Researcher: The target is probable scaffold protein gp13 from Escherichia phage T7: MMTIRPTKSTDFEVFTPAHHDILEAKAAGIEPSFPDASECVTLSLYGFPLAIGGNCGDQCWFVTSDQVWRLSGKAKRKFRKLIMEYRDKMLEKYDTLWNYVWVGNTSHIRFLKTIGAVFHEEYTRDGQFQLFTITKGG

The starting antibody Fv, numbered sequentially along each chain, is: VH: EVQLVQSGAEVKKPGESLKISCKGSGYNRGQGIFGWVRQMPGKGLEWMGIINLDYNSPRYSPSFQGQVTISADKSITTAYLQWSSLKASDTAMYYCARGTSDAPAAYWGQGTLVTVSS VL: DIVMTQTPLSSPVTLGQPASISCRSSQSLLDSTGYSHLSWLQQRPGQPPRLLIYDASDRFSGVPDRFSGSGAGTDFTLKISRVEAEDVGVYYCMQLFQGPYTFGGGTKVEIK

A model of the two together, with the target as the first chain:
């Protein structure tokens, strides 16, 4: 029912990013766009995308759908567990995963903390983006 | 309480068009995912397809691809099943179902009987 | 395609006695999070289907506790601990794990 699969180009046609992710792109001064579908993975519910993400080497990213807020508590736990499985798979390839997150994207920041992200206040970009890292610990 | 109310029974002739509806009501914290299921007289259940109401995006079972059109109107929480040219073999009971984020096909409509005969 | 095979085709039972229905899928329904995506439906005579069990063993809201589901992967069982008159009907297993979505052929439960 809820799974991570390779992204199909049709996922981009229906996917609506969450409000905070749209605001994050605006804060960065860029138009949001996705890489080629072959470079992405989709977290889906009944085959419909809930999140799209991927990696550029050890730099990880993902964007959630507006529909995620309607998930039950059980479904949100499954969503988090699937993201953690993807995280663990990437950590087999890379010692550290990283990215910058817009400081205004509070929902993303809270979620990242629940999956092991450590935020490094000494590394900001334009005063608006905070570096985070994820390691396997120790 | 979640309820699914389908449009009434239809008696049609081969070659005629038909559009039947399934209106959802009541509180639902799940996704807006509806499905259509066919039950031919005296037979089991067959998935025809599903649709996400949020972006009117149907997905069809292969045997029904190109045979019917599934569509939706999110503003009235309604899914549709449509034939451009009915055949006698389309005589069946048609059910709609709605899933939650946890449970597929959690709620079912009462069914719409479609009879196609010359 | 995932083929869902139910046995028996018919299960005549005495009122108050248990009934057991088997469903086997041609491919595993187990996801990476540990859930088997198998549902059980009941269709009473002349009525629409009704969800009983999802995720192999989770009872849907309003379903009596005499209905229980078990199994994982490819082998699943629906049990009715004490059959009542209103339990007469056809029972279907169903998967929406992988497209195309499929039902089992059904098992008729009837009172003998």
């Amino acid at each position: 029912m809820m799974t991570i699969r390779p992204t199909k180009s049709t996922d981009f046609e229906v996917f609506t990013p969450a409000h905070h992710d749209i605001l994050e792109a605006k804060a960065a001064g860029i138009e949001p766009s996705f890489p080629d579908a072959s470079e992405c993975v989709t977290l889906s519910l009944y085959g419909f995308p809930l999140a799209i993400g991927g990696n550029c080497g050890d730099q990880c990213w993902f964007v959630t759908s507006d529909q995620v807020w309607r998930l039950s508590g059980k479904a949100k736990r499954k969503f988090r567990k699937l993201i953690m499985e993807y995280r663990d798979k990437m950590l087999e390839k890379y010692d550290t995963l990283w990215n910058y997150v817009w400081v205004g994207n509070t929902s993303h920041i809270r979620f990242l903390k629940t999956i092991g992200a450590v935020f490094h206040e000494e590394y900001t970009r334009d005063g608006q983006f905070q570096l985070f890292t994820i390691t396997k610990g120790g | 309480e979640v309820q699914l109310v389908q449009s009434g029974a239809e008696v049609k002739k081969p070659g005629e068009s038909l559009k039947i509806s399934c209106k959802g009501s009541g509180y639902n914290r799940g996704q807006g995912i509806f499905g259509w299921v066919r039950q031919m007289p005296g037979k089991g259940l067959e998935w025809m397809g599903i649709i996400n109401l949020d972006y009117n995006s149907p997905r069809y079972s292969p045997s029904f691809q190109g045979q019917v059109t599934i569509s939706a109107d999110k503003s009235i929480t309604t899914a549709y099943l449509q034939w451009s040219s009915l055949k006698a073999s389309d005589t069946a009971m048609y059910y709609c179902a709605r899933g939650t984020s946890d449970a597929p096909a959690a709620y079912w409509g009462q069914g719409t009987l479609v009879t196609v005969s010359s | 395609d995932i083929v869902m095979t139910q046995t028996p085709l018919s299960s005549p039972v005495t009122l108050g006695q248990p009934a057991s229905i088997s469903c086997r899928s041609s491919q595993s329904l187990l996801d990476s999070t540990g859930y088997s995506h198998l549902s059980w439906l009941q269709q009473r005579p002349g009525q629409p289907p009704r969800l009983l069990i999802y995720d192999a063993s989770d009872r849907f809201s309003g379903v009596p506790d005499r209905f229980s589901g078990s199994g994982a992967g490819t082998d699943f069982t629906l049990k009715i601990s004490r059959v009542e008159a209103e339990d007469v009907g056809v029972y279907y297993c169903m998967q929406l794990f992988q497209g195309p979505y499929t039902f089992g052929g059904g098992t008729k439960v009837e009172i003998k």

All structures and binding effects here are computed, not measured.

Up, down or flat: how do heavy-chain H:N52F and light-chain L:Y35L together affect binding?

Modeller: Flat, in the prediction. H:Phe52 trades a hydrogen bond to the target's Gln67 for packing against Tyr46 (target residues carry no prefix). L:Leu35 keeps the tyrosine's contact with Lys78 but loses Lys74.

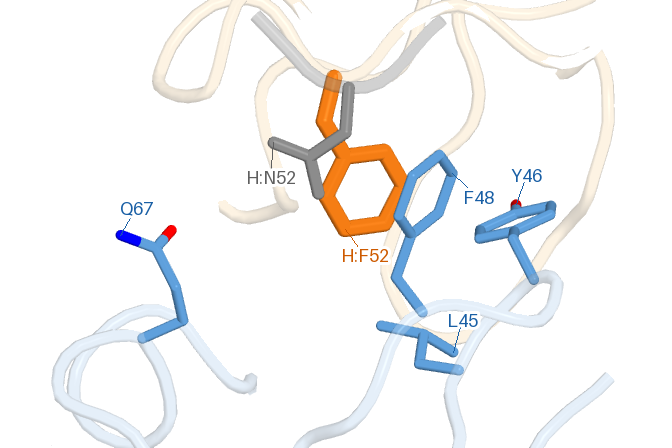
H:N52F beside Tyr46, Phe48 and Gln67, with the old side chain gray, the new one orange and target residues blue. These views use one predicted model apiece and draw its polar contacts as dashes; some don't hold up in repeat predictions, and the text doesn't count them.

Researcher: Would you expect H:Y55W with L:S32Y to loosen the binder's hold?

Modeller: No, the predicted hold is about the same, though the pose shifts. H:Trp55 leaves Val14 and Phe48 for Leu45 and Leu50. L:Tyr32 gives up a hydrogen bond to Glu85 and lies against Ile4, Pro6, Val41 and Tyr86.

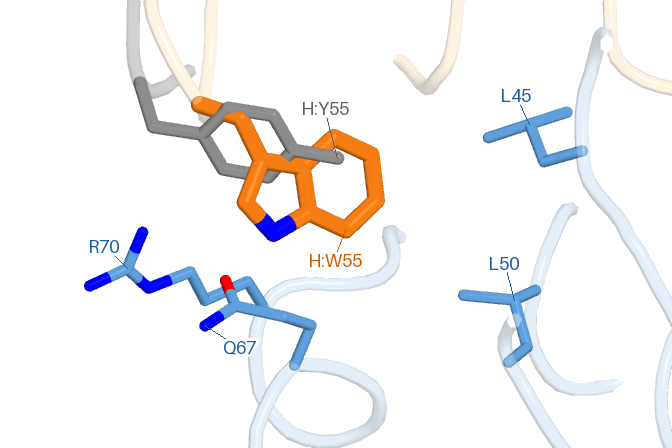
H:Y55W near Leu45, Leu50 and Gln67, with the old binder laid onto the new pose.

Researcher: True or false: H:S101Q would boost affinity.

Modeller: False; predicted affinity goes down. Glutamine keeps serine's contacts with Leu71 and Ser72 and adds Arg70 and Ala75, but the hydrogen bonds from H:Asn52 to Gln67 and H:Thr100 to Tyr46 disappear. The longer side chain may unsettle its surroundings.

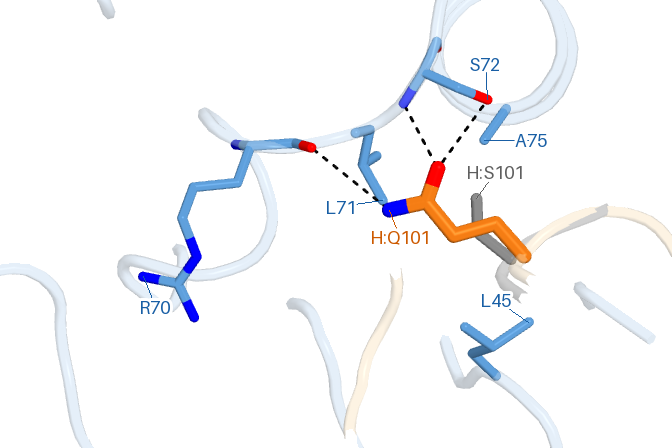
H:S101Q with Arg70, Leu71, Ser72 and Ala75.

Researcher: Up, down or flat for H:Y55L?

Modeller: Computed binding is flat. Leucine retains Val14 but loses tyrosine's packing against Phe48 and Gln67, suggesting the ring is dispensable.

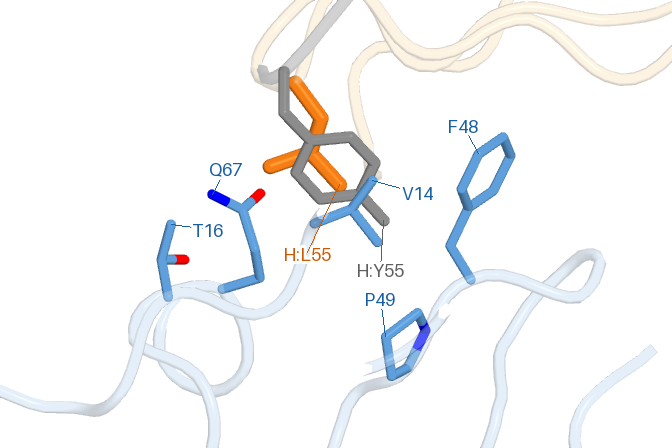
H:Y55L with Val14, Phe48 and Gln67.

Researcher: Would combining H:R29N, H:Y55E and L:Y35D loosen the hold?

Modeller: No, it is predicted to tighten greatly, and this mutant becomes the baseline. In CDR-L1, L:Asp35 replaces packing against Lys74 and Lys78 with a salt bridge to Lys78. In CDR-H2, H:Glu55 keeps Val14, loses Phe48 and hydrogen-bonds to Gln67. H:Asn29, like the arginine, only grazes the target. A carboxylate plausibly suits that lysine-rich helix, but no single change can be credited.

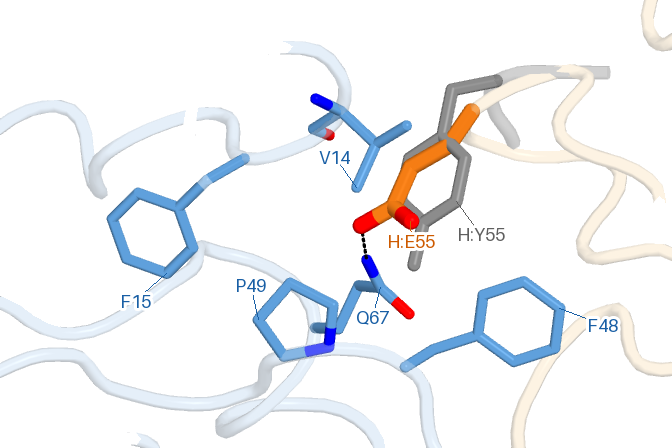
H:Y55E with Val14, Phe48 and Gln67.

Researcher: True or false: H:N28T would raise affinity.

Modeller: False; modelled affinity stays level. Neither side chain makes lasting contact with the target from this CDR-H1 position.

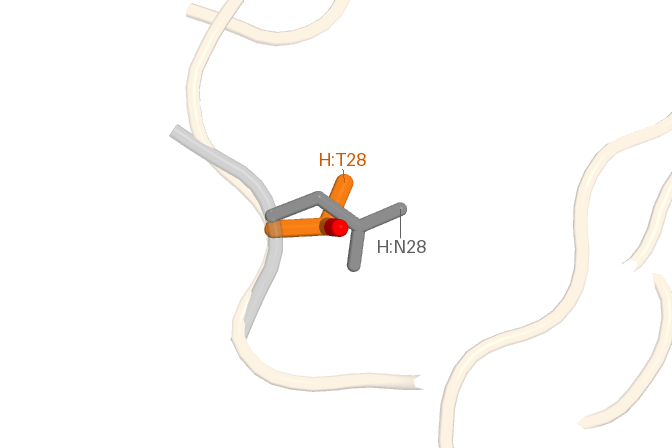
H:N28T, with no target residue close enough to draw.

Researcher: Up, down or flat for H:Q31V plus H:N52L?

Modeller: Down, by prediction. H:Val31 meets Arg70 instead of Leu45 and Gln67, while H:Leu52 stays against Phe48. Both amides had hydrogen-bonded to Gln67, and H:Glu55 loses its bond there too, which may account for the drop.

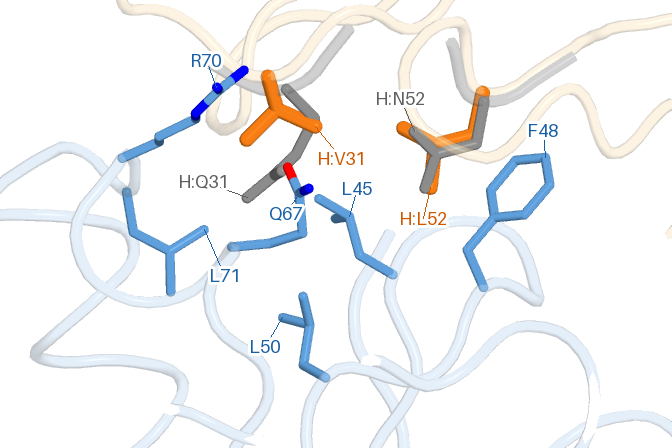
H:Q31V and H:N52L with Leu45, Phe48, Gln67 and Arg70.

Researcher: Would H:N29R, H:Q31V and H:A103S together weaken the grip?

Modeller: Yes, the computed grip weakens. H:Arg29 approaches the similarly charged Lys76, H:Val31 loses the bond to Gln67's backbone, and H:Ser103 keeps alanine's backbone bond to Tyr46. Nearby, H:Asp102 loses Lys74 and Ala75. The cost cannot be assigned to one change.

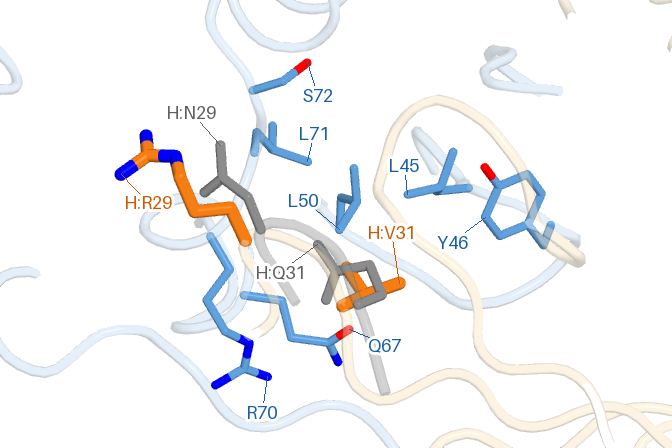
H:Q31V and H:N29R with Leu45, Tyr46, Gln67 and Arg70.

Researcher: True or false: H:Q31V alone would boost affinity.

Modeller: False; expected affinity stays level. Valine keeps Leu45 and lets go of Gln67. This suggests the two previous losses involve the accompanying changes.

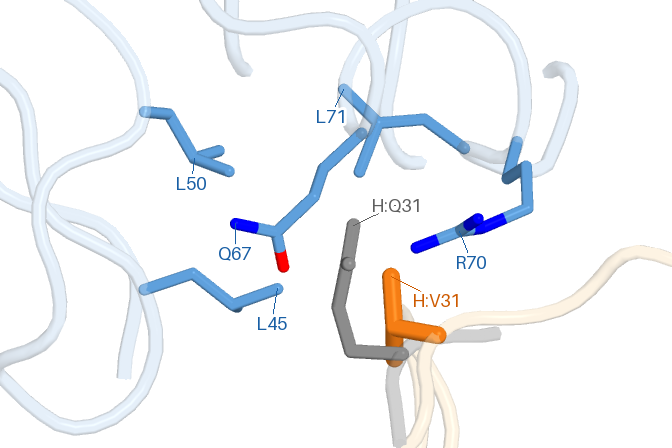
H:Q31V with Leu45, Gln67 and Arg70.

Researcher: And H:Q31I: up, down or flat?

Modeller: Slightly up in the prediction, making this the baseline. Isoleucine gives up the hydrogen bond to Gln67's backbone but still rests against Leu45 and Gln67, and adds Leu71. One carbon larger than valine, it may fill this leucine-lined patch a little better.

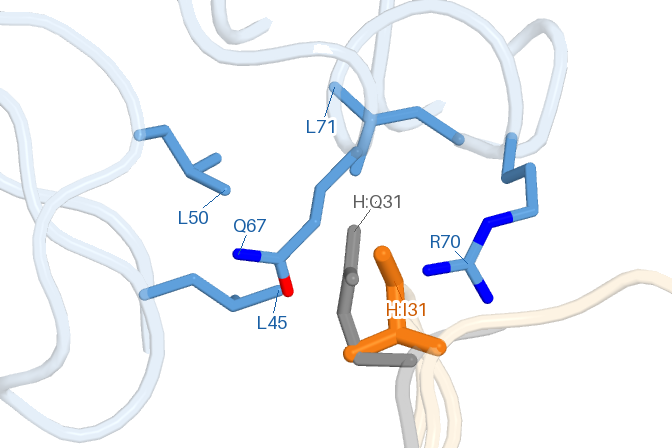
H:Q31I with Leu45, Gln67 and Leu71.

Researcher: Would you expect H:I33M, H:D54Q and L:D31T to loosen the hold?

Modeller: Yes, the modelled hold loosens, and the pose shifts. Replacing the aspartates removes two salt bridges: H:Gln54 leaves Arg70 for Phe48, and L:Thr31 leaves Lys78 for Met1. H:Met33 keeps Tyr46 but loses Phe48. Lost charge pairing probably contributes.

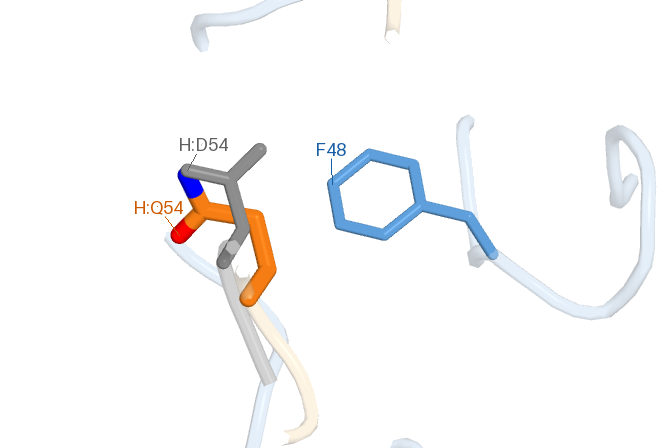
H:D54Q near Phe48, with the old binder laid onto the new pose.

Researcher: True or false: H:T100F, L:T33Y and L:H37V would improve affinity.

Modeller: False; predicted affinity falls. H:Phe100 adds packing to its backbone bond with Tyr46. However, L:Tyr33 picks up Arg77 at the expense of Leu82 and hydrogen bonds to Lys78 and Lys81, and L:Val37 loses histidine's contact with Met1. The light-chain losses may outweigh the gain.

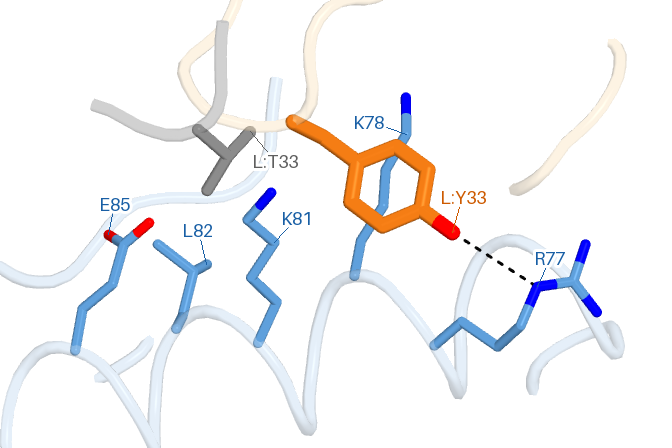
L:T33Y with Arg77, Lys78, Lys81 and Leu82.

Researcher: Up, down or flat for H:I51L, H:G99M and H:T100I?

Modeller: Flat, as computed. H:Leu51 only brushes Phe48, as isoleucine does. H:Met99 rests against Tyr46, which glycine hardly reaches, without evident benefit. H:Ile100 preserves the bond to Tyr46, which uses the binder's backbone and so needs no threonine hydroxyl.

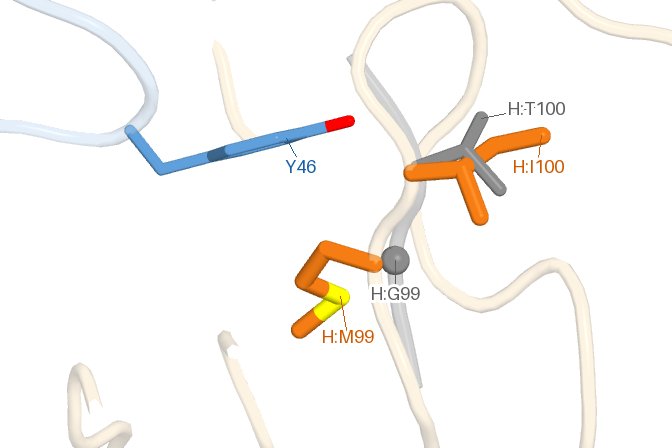
H:T100I and H:G99M with Tyr46.

Researcher: Would H:N29R with L:L96D loosen the hold?

Modeller: No, the predicted hold tightens slightly, and this becomes the baseline. In CDR-L3, L:Asp96 exchanges leucine's packing against Tyr46 for hydrogen bonds to Met1's backbone, through both its own backbone and its side chain. The restored H:Arg29 only skims Arg70, so the aspartate seems the likelier contributor, though no mutant isolates it.

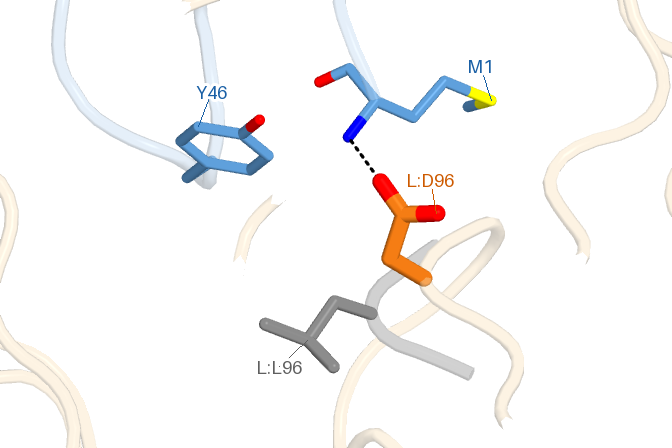
L:L96D with Met1 and Tyr46.

Researcher: True or false: H:I31V would boost affinity.

Modeller: False; computed affinity stays level. In this baseline H:Ile31 touches the target only lightly, whereas valine settles against Gln67, Arg70 and Leu71. Meanwhile H:Ser101 loses Leu71 and its bond to Ser72's backbone. Any advantage of isoleucine appears small and dependent on context.

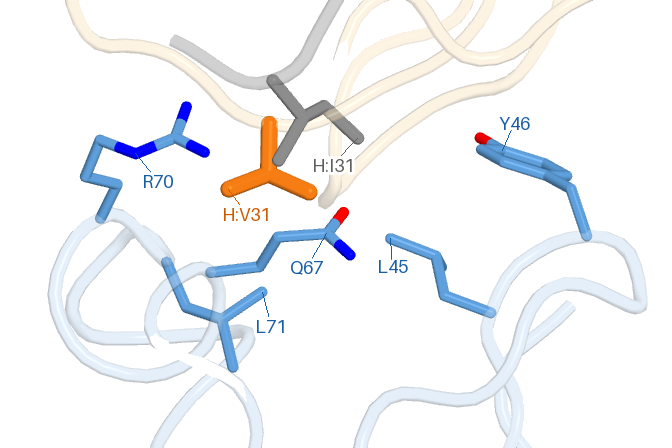
H:I31V with Gln67, Arg70 and Leu71.

Researcher: Up, down or flat for H:N52L, L:S32N and L:D35Q?

Modeller: Predicted binding goes down. H:Leu52 keeps Phe48 but cannot make asparagine's hydrogen bond to Gln67. L:Asn32 loses serine's bond to Glu85, and L:Gln35 reduces the Lys78 salt bridge to a hydrogen bond. Any of these polar losses could matter.

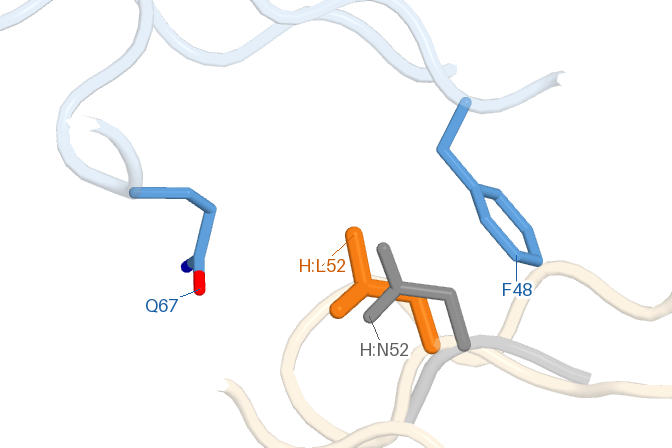
H:N52L with Phe48 and Gln67.

Researcher: Would L:T33Q with L:D96F weaken the grip?

Modeller: Yes, the modelled grip weakens. L:Gln33 bonds to Lys78's backbone but loses Leu82. L:Phe96 leans against Tyr46, as the original leucine does, and forfeits the bonds to Met1. Either exchange could be responsible.

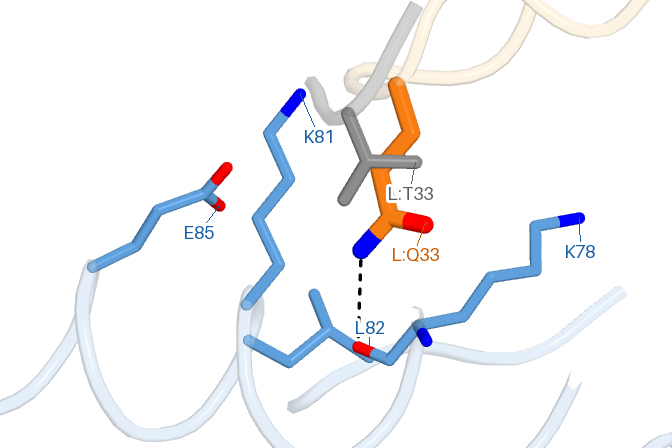
L:T33Q with Lys78, Lys81 and Leu82.

Researcher: True or false: L:D31Y would raise affinity.

Modeller: False; predicted affinity dips slightly. Tyrosine contacts Met1, Thr3 and Leu82 and bonds to Ile4's backbone, yet this apparently falls short of replacing aspartate's salt bridge to Lys78.

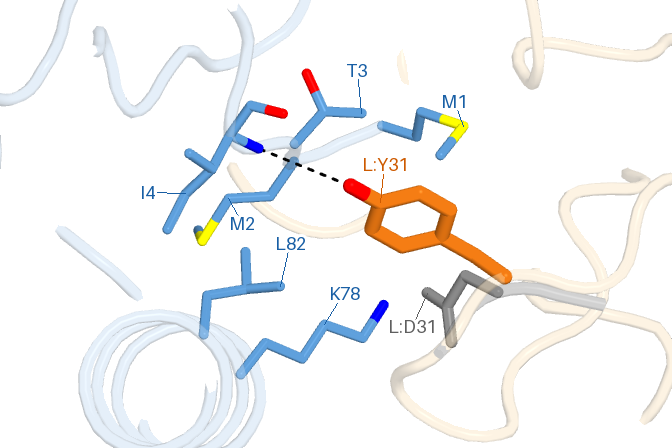
L:D31Y with Met1, Thr3, Ile4, Lys78 and Leu82.

Researcher: Up, down or flat for H:D102L with L:T33W?

Modeller: Down, in the prediction. H:Leu102 swaps a hydrogen bond to Ser72 for packing against Lys74 and Ala75. L:Trp33 gains Arg77 but loses Leu82, and neighbouring L:Ser32 loses Glu85. Tyrosine, glutamine and tryptophan all miss Leu82, hinting that compact threonine fits better, although each comes with other changes.

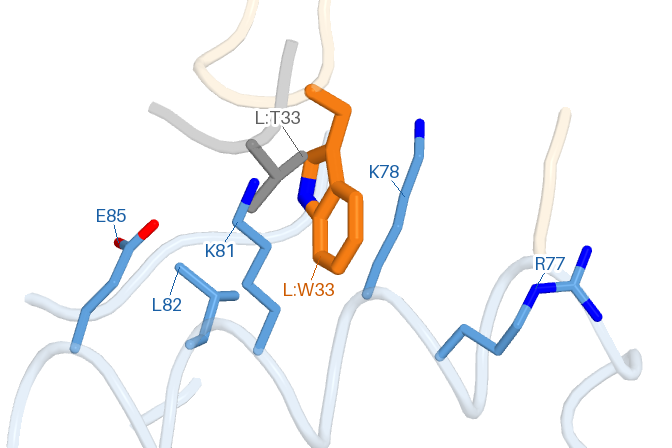
L:T33W with Arg77, Lys78, Lys81 and Leu82.

Researcher: Which design ranks best overall?

Modeller: The baseline carrying H:Q31I, H:Y55E, L:Y35D and L:L96D, with H:Arg29 as at the start. It is predicted to bind far better than the starting design, and its interface is modelled with confidence: VH: EVQLVQSGAEVKKPGESLKISCKGSGYNRGIGIFGWVRQMPGKGLEWMGIINLDENSPRYSPSFQGQVTISADKSITTAYLQWSSLKASDTAMYYCARGTSDAPAAYWGQGTLVTVSS VL: DIVMTQTPLSSPVTLGQPASISCRSSQSLLDSTGDSHLSWLQQRPGQPPRLLIYDASDRFSGVPDRFSGSGAGTDFTLKISRVEAEDVGVYYCMQDFQGPYTFGGGTKVEIK

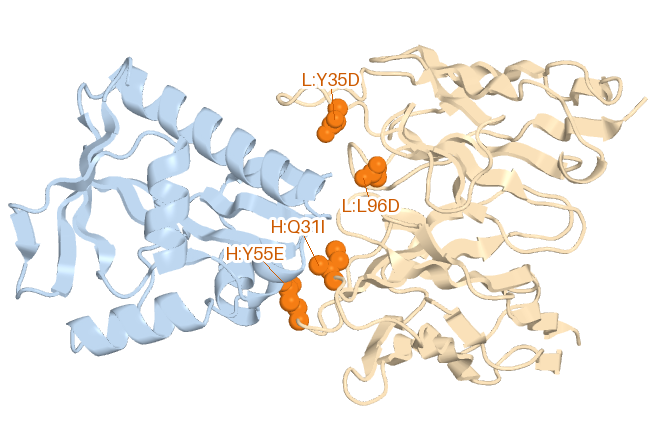
The final complex, with the target pale blue, the binder pale orange and side chains that differ from the start as orange spheres.

Researcher: What does this target want from a binder?

Modeller: The predictions favor acidic side chains facing its basic helical residues: L:Asp31 and L:Asp35 at Lys78, L:Asp55 and L:Asp58 at Lys74, and H:Asp54 at Arg70. Tyr46 and Phe48 take nonpolar cover from H:Ile33 and H:Ile50, with H:Pro104 and CDR-H3 backbone bonds also holding Tyr46.

Around that core, they favor hydrogen-bonding groups: H:Asn52 and H:Glu55 for Gln67, H:Ser101 and H:Asp102 for Ser72, L:Ser32 for Glu85, and L:Asp96 for Met1. H:Ile31 is a mild preference, with valine about as good in the best design.

They argue against lengthening H:Ser101 to glutamine and, mostly from combined changes, against enlarging L:Thr33, putting leucine in place of H:Asn52 or removing the salt-bridging aspartates. Avoid adding aromatic bulk just to gain contact, since no mutant that introduces a ring improves predicted binding.